Student: One loop arginine of YpbS, an uncharacterized Bacillus subtilis protein, meets both chains of this antibody Fv in the starting model. What surrounds it?

The target is: MSEVHKAISAHSSKQHEHIKAFMRLENMRELAIEEAVAKCRNDEPYTTDAINEITEQMNQLAKKGIVPTRRLVSKEMVREYVSRM

The starting antibody is: VH: EVQLVQSGAEVKKPGASVKVSCKASGYILTFFGSHWVRQAPGQGLEWIGGINPKNGGTKYRQKFQGRVTMTADTSTSTVYMELSSLRSEDTAVYYCARSFSYFLSIFESYWIDVWGQGTLVTVSS VL: DVQVTQSPSSLSASVGDRVTITCRSSQSTSPSSGPYSYSWYLHKPGKAPQLLIYEASTRASGVPDRFSGSGSGTDFTLTISSLQPEDFATYYCMQDYFGLLTFGQGTKVEIK

Folding the sequences together gives this model.
């Protein structure tokens, strides 16, 4: 949080709000990824739909330029990652 | 406006260490991956490794494992690469670089979109 | 470790020529990873490298449309449809495989 605030203080207040929105989405996406990975590792049914709904919102946010885009995640990508754990 | 500015050239003797700094401006360091790439004289580009500045996680090319340490100081927006046990074949221009994805996330594509100006490290006896 | 082999290692061409450079990887960027695991760079002496193509076929901002990328599986191609005098450089492909970045050895393009 303090590192983010230092970076944000070099930018306008509008950019600060934009970055906070991105960080909320990123945390949600990370949790959704962890859930899909855990299910795949335990041979349970899973999807990546929740991950990709969040990813699309993040990519809409990225159209304003100061936050990165994020990659859509397929079920095959999750399976490949788990196979290499 | 996005810039990576590296520390100046270094001359080192074999067996010494070198630490190169790279100051990022115009973007939020913790949202992107940071990498180091070198080019020895007459050779191609060689990726050394990368760091996730948010959590400090690193991945190194196997040949550098045990000799390289990458760190990030988010309060100064600066990343560092330290290479130890230097040999003459470590003479190269060292570039810091930014990848599009942050955290070195397991599902992100990495390509390098911003490069530093390079730092010449010369290792000679 | 992944090996990325680039060919040719050098070539000579005239302004206006079509130039093709290929890369082959020892590790497939499977359909689940997609062709967007490949990128192409231009490097001129005394300058930092410059991104040309990312995710196999997407041109970076400001890159002329004479540059195009394509490929599938382990084989990826950069094409310059009509070589210009400013295109003298060494070109590198790079594969990303779960955060392990591997450059090809480079292709030096010379005018002649």
């Amino acid at each position: 949080m303090s590192e983010v605030h230092k970076a944000i203080s070099a930018h306008s207040s509008k950019q600060h709000e934009h970055i906070k929105a991105f960080m909320r989405l990123e945390n949600m996406r990370e949790l959704a990824i962890e859930e899909a990975v855990a299910k795949c590792r335990n041979d349970e049914p899973y999807t990546t739909d929740a991950i990709n709904e969040i990813t699309e919102q993040m990519n809409q946010l990225a159209k304003k330029g100061i936050v990165p885009t994020r990659r859509l995640v397929s079920k095959e990508m999750v399976r490949e990652y788990v196979s290499r754990m | 406006e996005v810039q990576l500015v590296q520390s100046g050239a270094e001359v080192k003797k074999p067996g010494a260490s070198v630490k190169v700094s790279c100051k990022a401006s115009g973007y939020i360091l913790t949202f992107f991956g940071s990498h180091w790439v070198r080019q020895a004289p007459g050779q191609g580009l060689e990726w050394i490794g990368g760091i996730n500045p948010k959590n400090g996680g690193t991945k190194y090319r196997q040949k550098f494992q045990g000799r390289v340490t990458m760190t990030a100081d988010t309060s100064t927006s600066t990343v560092y690469m330290e290479l130890s046990s230097l040999r003459s074949e470590d003479t190269a221009v060292y570039y810091c670089a930014r990848s599009f994805s942050y955290f070195l996330s397991i599902f992100e594509s990495y390509w390098i979109d911003v490069w530093g100006q390079g730092t010449l490290v010369t290792v000679s006896s | 470790d992944v090996q990325v082999t680039q060919s040719p290692s050098s070539l000579s061409a005239s302004v206006g020529d079509r130039v093709t450079i290929t890369c082959r990887s020892s590790q497939s960027t499977s359909p689940s990873s997609g062709p967007y695991s490949y990128s192409w760079y231009l490097h001129k002496p005394g300058k930092a490298p410059q991104l040309l193509i990312y995710e196999a076929s997407t041109r970076a901002s400001g890159v002329p449309d004479r540059f195009s990328g394509s490929g599938s599986g382990t084989d990826f191609t950069l094409t310059i449809s009509s070589l210009q005098p400013e295109d003298f450089a060494t070109y590198y492909c790079m594969q990303d495989y779960f955060g392990l970045l591997t450059f090809g050895q480079g292709t030096k393009v010379e005018i002649k």

Tutor: That is target R71, in the loop that includes P68 and R70. Nearby helices supply acidic E26, E30 and E80, and a hydrophobic patch around I33, M77 and Y81. All structures and effects here come from computation, not from experiment. Numbering runs sequentially along each chain, without an antibody scheme.

Student: What comes of F to Y at both heavy-chain position 32 and light-chain position 98?

Tutor: The pair is predicted to be neutral, so the start remains the running best. In CDR-H1, either ring rests on target P68. In CDR-L3, light-chain Y98 stays against target R84 and hydrogen-bonds to target E80, but light-chain S32 loses its own bond to E80, perhaps an even trade.

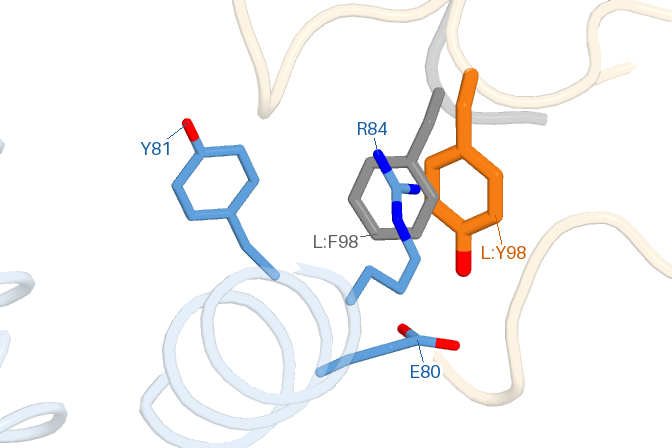
F to Y at light-chain position 98, with the old side chain gray, the new one orange, and target E80, Y81 and R84 blue. In every panel, a dashed line is a polar contact in that particular model; the text goes by what most predictions agree on, which may be fewer bonds.

Student: And Y to R at heavy-chain position 102, in CDR-H3?

Tutor: No change in stability is predicted. Tyrosine hydrogen-bonds to target E26 and leans on R70, whereas arginine forms salt bridges with target E26 and E30. Its positive charge also sits near target R70, which may offset the gain.

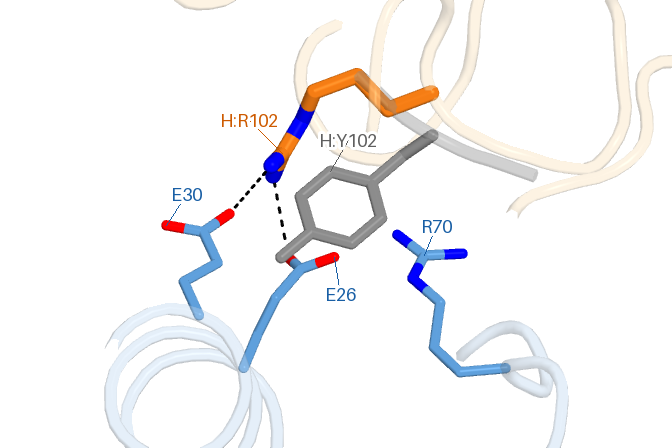
Y to R at heavy-chain position 102, with target E26, E30 and R70.

Student: What about F to Y at heavy-chain position 32 alone?

Tutor: That is predicted to be neutral too. The ring covers target P68 with or without the hydroxyl, and light-chain S32 again loses its bond to target E80.

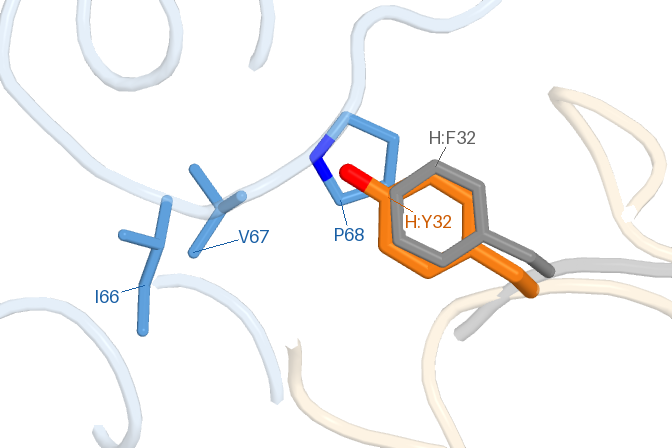
F to Y at heavy-chain position 32, with target I66, V67 and P68.

Student: How does I to D at heavy-chain position 28 fare?

Tutor: The prediction is neutral, although the antibody shifts. This CDR-H1 isoleucine lies against target I19, while aspartate only grazes target H5 and S9. Heavy-chain F31 leaves target F22, V67 and P68 for H5, so new contacts may compensate.

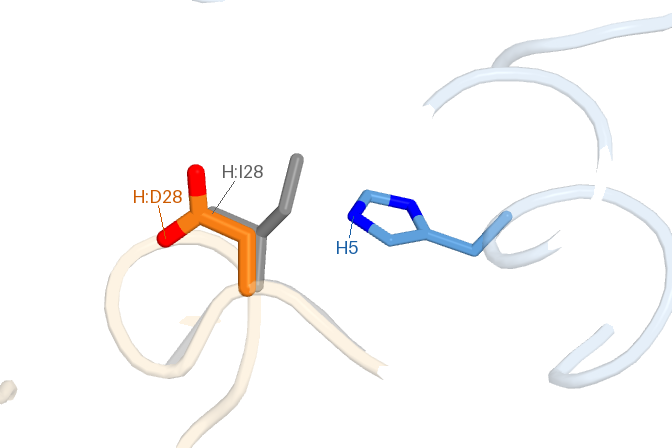
I to D at heavy-chain position 28, with target H5 and the old binder laid onto the new pose.

Student: Suppose we combine I to L at heavy-chain position 106, S to K at light-chain position 32 and F to Q at light-chain position 98?

Tutor: Together they are predicted to be neutral. Leucine keeps target Y81 but loses I33, lysine gives up target M77 and E80, and glutamine hardly reaches target R84. The antibody repositions, and a new salt bridge from heavy-chain K54 to target E26 may help cover the losses.

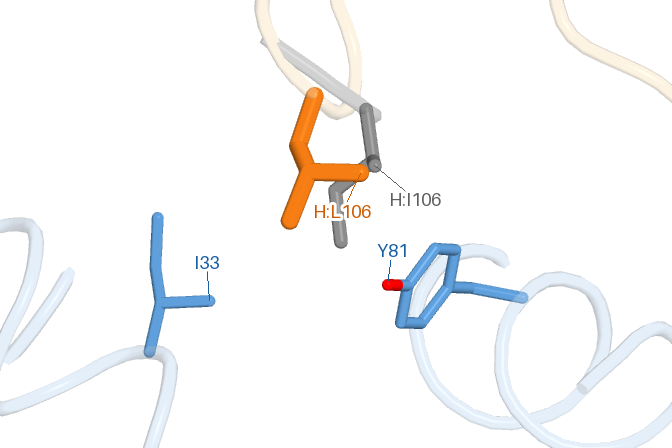
I to L at heavy-chain position 106, with target I33 and Y81.

Student: What of F to S at heavy-chain position 100 with E to Q at heavy-chain position 108?

Tutor: This CDR-H3 step is predicted neither to stabilize nor to destabilize the complex. Serine loses the ring's contact with target T69. Glutamine loses the salt bridge to target R29 and the bond to R71's backbone. Heavy-chain K54 again pairs with target E26, possibly compensating.

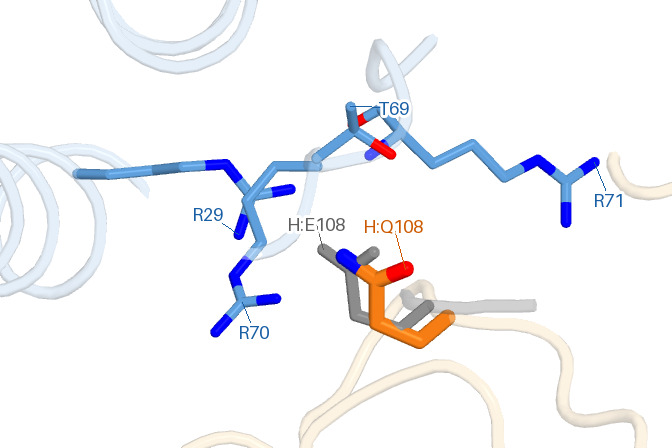
E to Q at heavy-chain position 108, with target R29, T69, R70 and R71.

Student: And Y to R at heavy-chain position 102, S to P at heavy-chain position 109 and F to Y at light-chain position 98?

Tutor: Their predicted effect is neutral. Arginine bridges to target E26 and E30, but proline cannot make serine's hydrogen bond to target R71. The new tyrosine keeps target R84 while losing E80. Gains and losses may cancel.

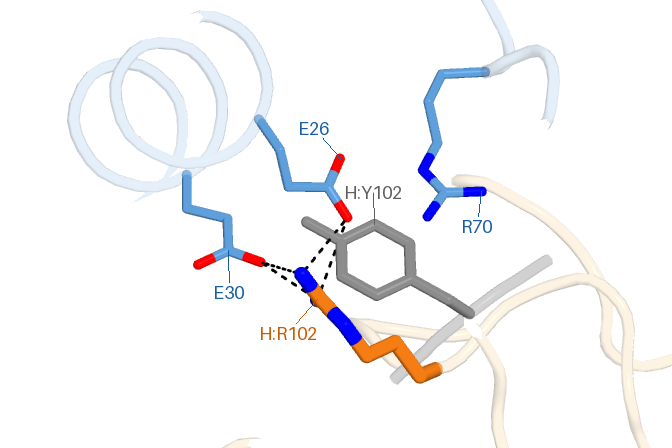
Y to R at heavy-chain position 102, beside target E26, E30 and R70.

Student: In the light chain, what do S to N at position 32 and A to S at position 56 do?

Tutor: They are predicted to leave stability about the same. The binding orientation moves, and the CDR-L1 asparagine bonds to target E76, replacing serine's contacts with M77 and E80. Light-chain position 56, in CDR-L2, has no lasting contact either way.

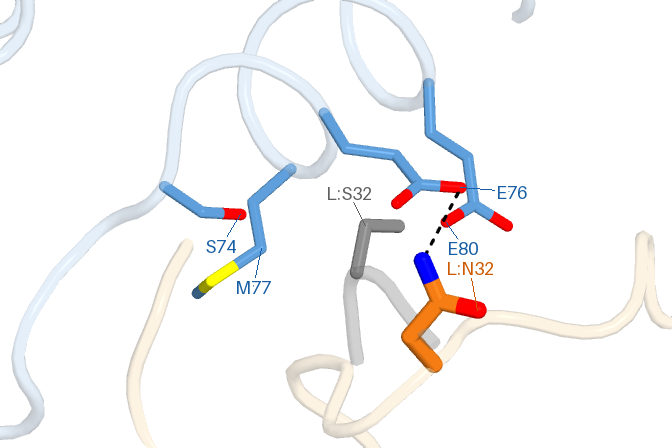
S to N at light-chain position 32, with target S74, E76, M77 and E80.

Student: How about I to T at heavy-chain position 28?

Tutor: It is predicted to be neutral, so the start is still the running best. The smaller threonine lets go of target I19, while heavy-chain K54, Y102 and F103 settle against target M23. As with aspartate, the isoleucine's contact seems replaceable.

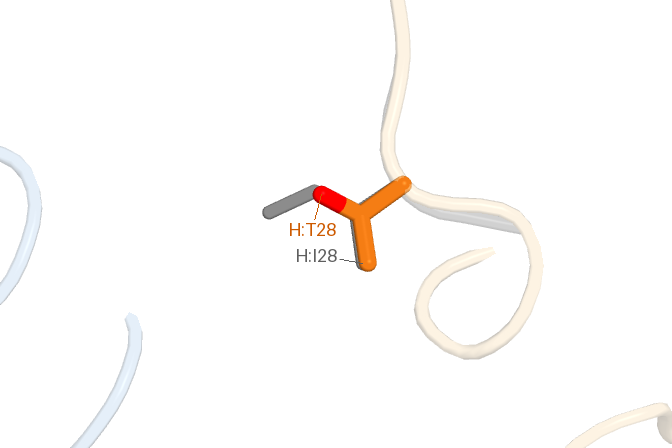
I to T at heavy-chain position 28, with the old binder laid onto the new pose.

Student: What if the heavy chain takes F to Y at position 32, F to P at position 100 and Y to R at position 102?

Tutor: The combination is predicted to stabilize the complex and becomes the running best. Tyrosine keeps target P68 and adds a hydrogen bond to I66's backbone. Arginine makes a salt bridge with target E26. Proline merely brushes the target loop where phenylalanine lay on T69, but its constrained backbone may help shape CDR-H3. The other two mutations are neutral singly and proline never appears alone, so no single one earns the credit.

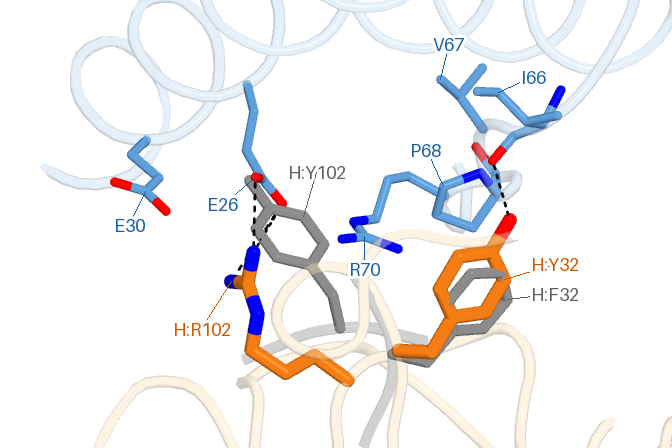
Y to R at heavy-chain position 102 and F to Y at heavy-chain position 32, with target E26, E30, I66, V67, P68 and R70.

Student: On that background, what about P to L at light-chain position 35 and F to Y at light-chain position 98?

Tutor: This step is predicted to be slightly beneficial, and both mutations carry forward. Light-chain position 35, in CDR-L1, makes no consistent contact before or after, and either ring at 98 rests on target R84. The contacts do not explain the small gain.

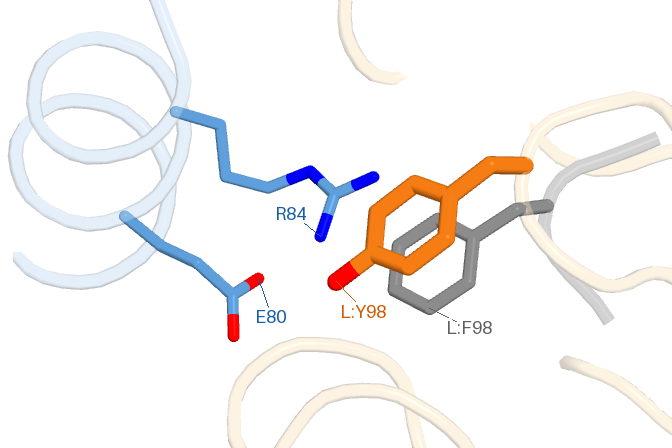
F to Y at light-chain position 98, with target E80 and R84.

Student: And Y to P at heavy-chain position 110?

Tutor: Proline is predicted to be beneficial here and joins the running best. Neither residue holds a target contact, so the effect may be indirect, perhaps a stiffening of CDR-H3 in a shape that suits the site.

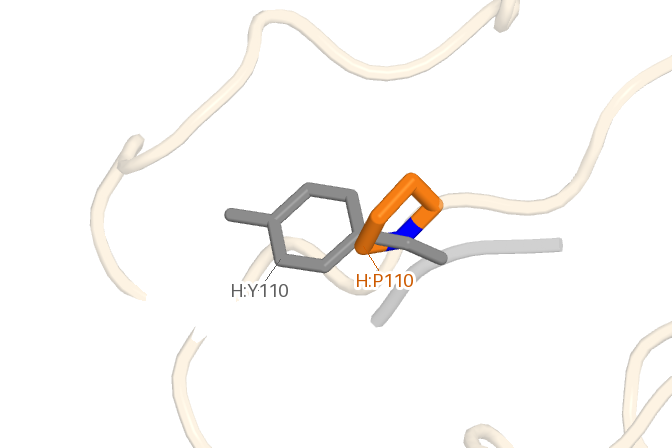
Y to P at heavy-chain position 110.

Student: What does T to I at heavy-chain position 30 do?

Tutor: It is predicted to destabilize the complex and is dropped. The CDR-H1 threonine has no regular partner, while isoleucine reaches target V4, and heavy-chain T74 bonds to target E3. Added contacts do not explain a loss, though engaging the target's N-terminal end may carry a cost.

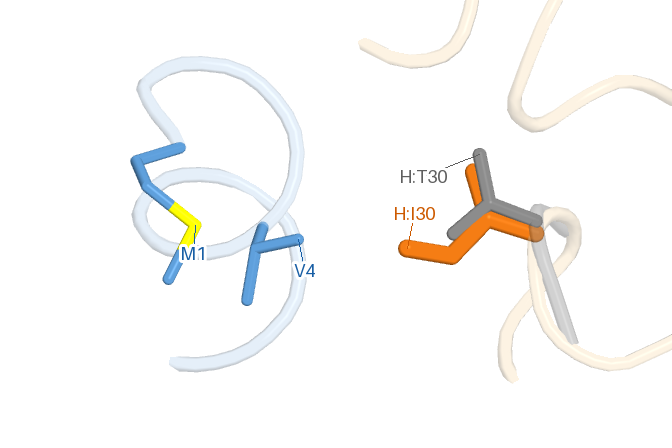
T to I at heavy-chain position 30, with target M1 and V4.

Student: How does L to I at light-chain position 100 turn out?

Tutor: The prediction is that it is probably deleterious, so leucine stays. Neither side chain at this CDR-L3 position reliably touches the target, yet light-chain S30 and S32 lose their bonds to target E80. Branching closer to the backbone might disturb the neighboring CDR-L1.

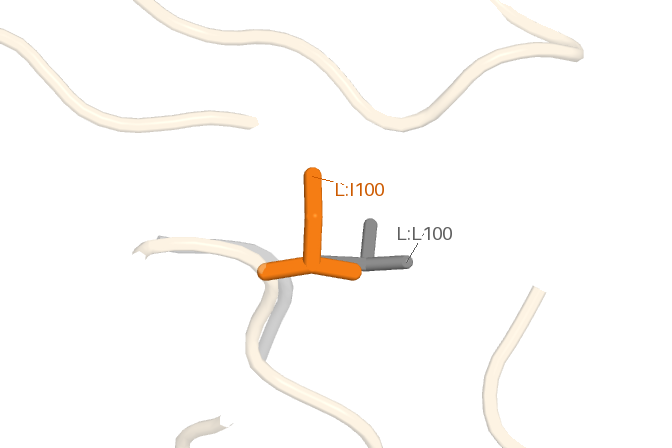
L to I at light-chain position 100.

Student: What about R to I at heavy-chain position 102 with F to L at heavy-chain position 107?

Tutor: The pair is predicted to be deleterious, and the running best stands. Isoleucine lies against target R70 but cannot form salt bridges with E26 and E30. Leucine keeps phenylalanine's hydrophobic partners, though its backbone bond to target R71 goes, and heavy-chain E108 loses target R29. Lost polar contacts are a plausible cause, but neither mutation is isolated.

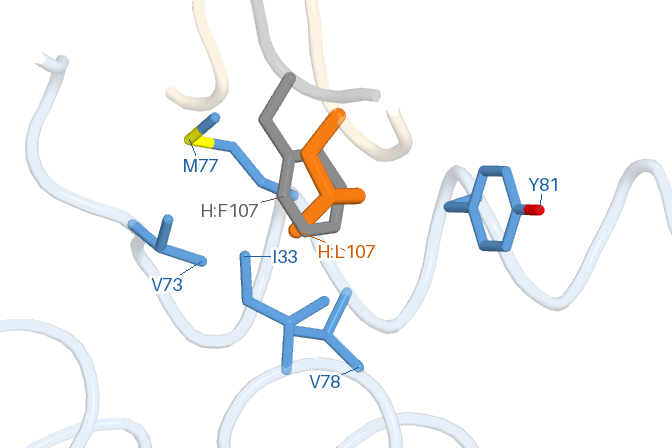
F to L at heavy-chain position 107, with target I33, V73, M77, V78 and Y81.

Student: And in the heavy chain, Y to F at position 32, G to E at position 57 and R to Y at position 102?

Tutor: These are predicted to destabilize the complex greatly, and none is kept. The antibody shifts, and tyrosine touches target R70 without replacing the bridges to E26 and E30. Phenylalanine still covers target P68, and the CDR-H2 glutamate finds no stable partner. Since tyrosine and arginine perform alike in the starting design, arginine may matter more in this background, or the other mutations may contribute.

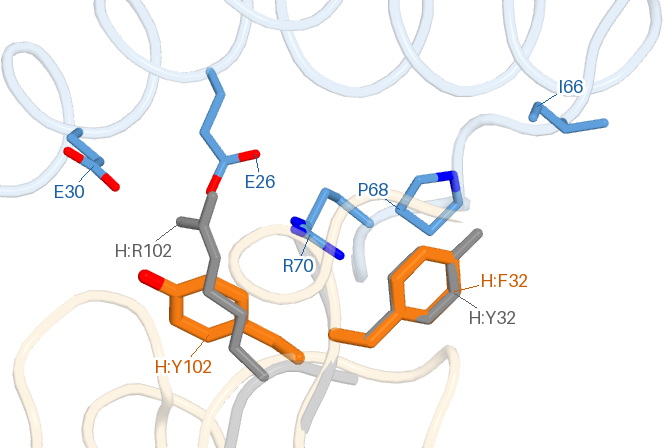
R to Y at heavy-chain position 102 and Y to F at heavy-chain position 32, with target E26, E30, I66, P68 and R70 and the old binder laid onto the new pose.

Student: What comes of R to N at heavy-chain position 102 with F to W at heavy-chain position 107?

Tutor: This step is predicted to be strongly deleterious and is discarded. Asparagine hydrogen-bonds to target E26 and R70 in place of the salt bridges. Tryptophan covers the same hydrophobic patch plus target V37, but heavy-chain I106 loses target I33. Lost charge, crowding or both could be responsible.

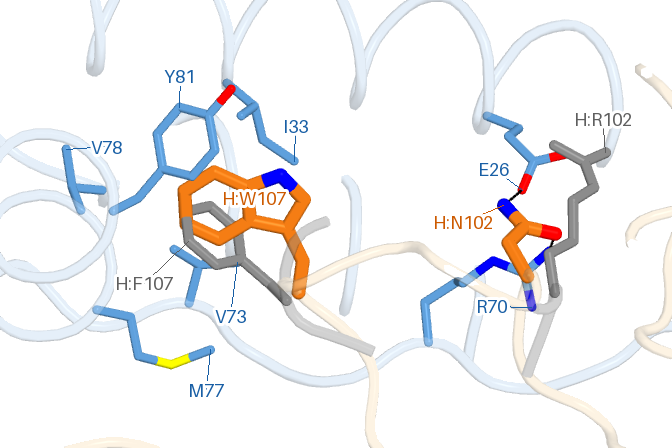
F to W at heavy-chain position 107 and R to N at heavy-chain position 102, with target E26, I33, R70, V73, M77, V78 and Y81.

Student: Which design is best overall?

Tutor: The one carrying heavy-chain Y32, P100, R102 and P110 with light-chain L35 and Y98. It is predicted to form a far more stable complex than the start, with moderate confidence in the modelled interface.

Its sequence is: VH: EVQLVQSGAEVKKPGASVKVSCKASGYILTFYGSHWVRQAPGQGLEWIGGINPKNGGTKYRQKFQGRVTMTADTSTSTVYMELSSLRSEDTAVYYCARSPSRFLSIFESPWIDVWGQGTLVTVSS VL: DVQVTQSPSSLSASVGDRVTITCRSSQSTSPSSGLYSYSWYLHKPGKAPQLLIYEASTRASGVPDRFSGSGSGTDFTLTISSLQPEDFATYYCMQDYYGLLTFGQGTKVEIK

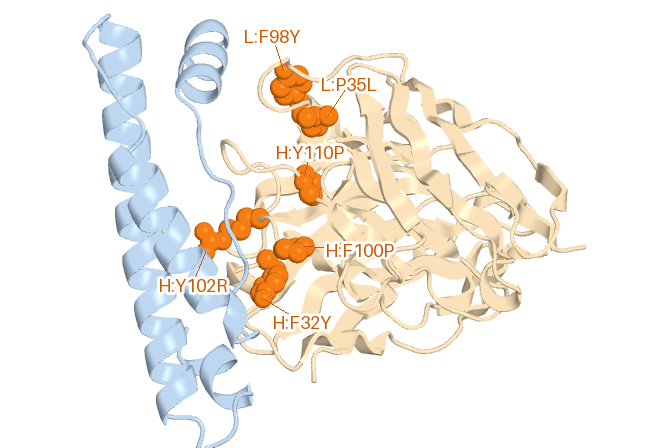
The whole final complex, with the target pale blue, the binder pale orange and side chains that differ from the start as orange spheres.

Student: So what does this target want from a binder?

Tutor: The predictions favor a CDR-H3 that combines hydrophobic and charged side chains. Heavy-chain I106 and F107 cover the patch around target I33 and Y81. Positive heavy-chain R102 pairs with target E26 and E30, and negative heavy-chain E108 with target R29, though that pairing seems dispensable in the starting design. Proline is favored at heavy-chain position 110 and, in combination, at 100, possibly for loop shape.

Around this core, aromatic heavy-chain F31 and Y32 cover target P68, with F31 also reaching target I19, F22 and M23. Small, polar light-chain S30 and S32 bond to target E80, and the rings of light-chain Y36 and Y98 rest on target R71 and R84, respectively.

The predictions argue against isoleucine at heavy-chain position 30 and probably at light-chain position 100. They also disfavor every tried combination that removes heavy-chain R102 once the prolines are present. Extra contacts with the target's N-terminal end bring no predicted benefit, so touching more of the target is not enough.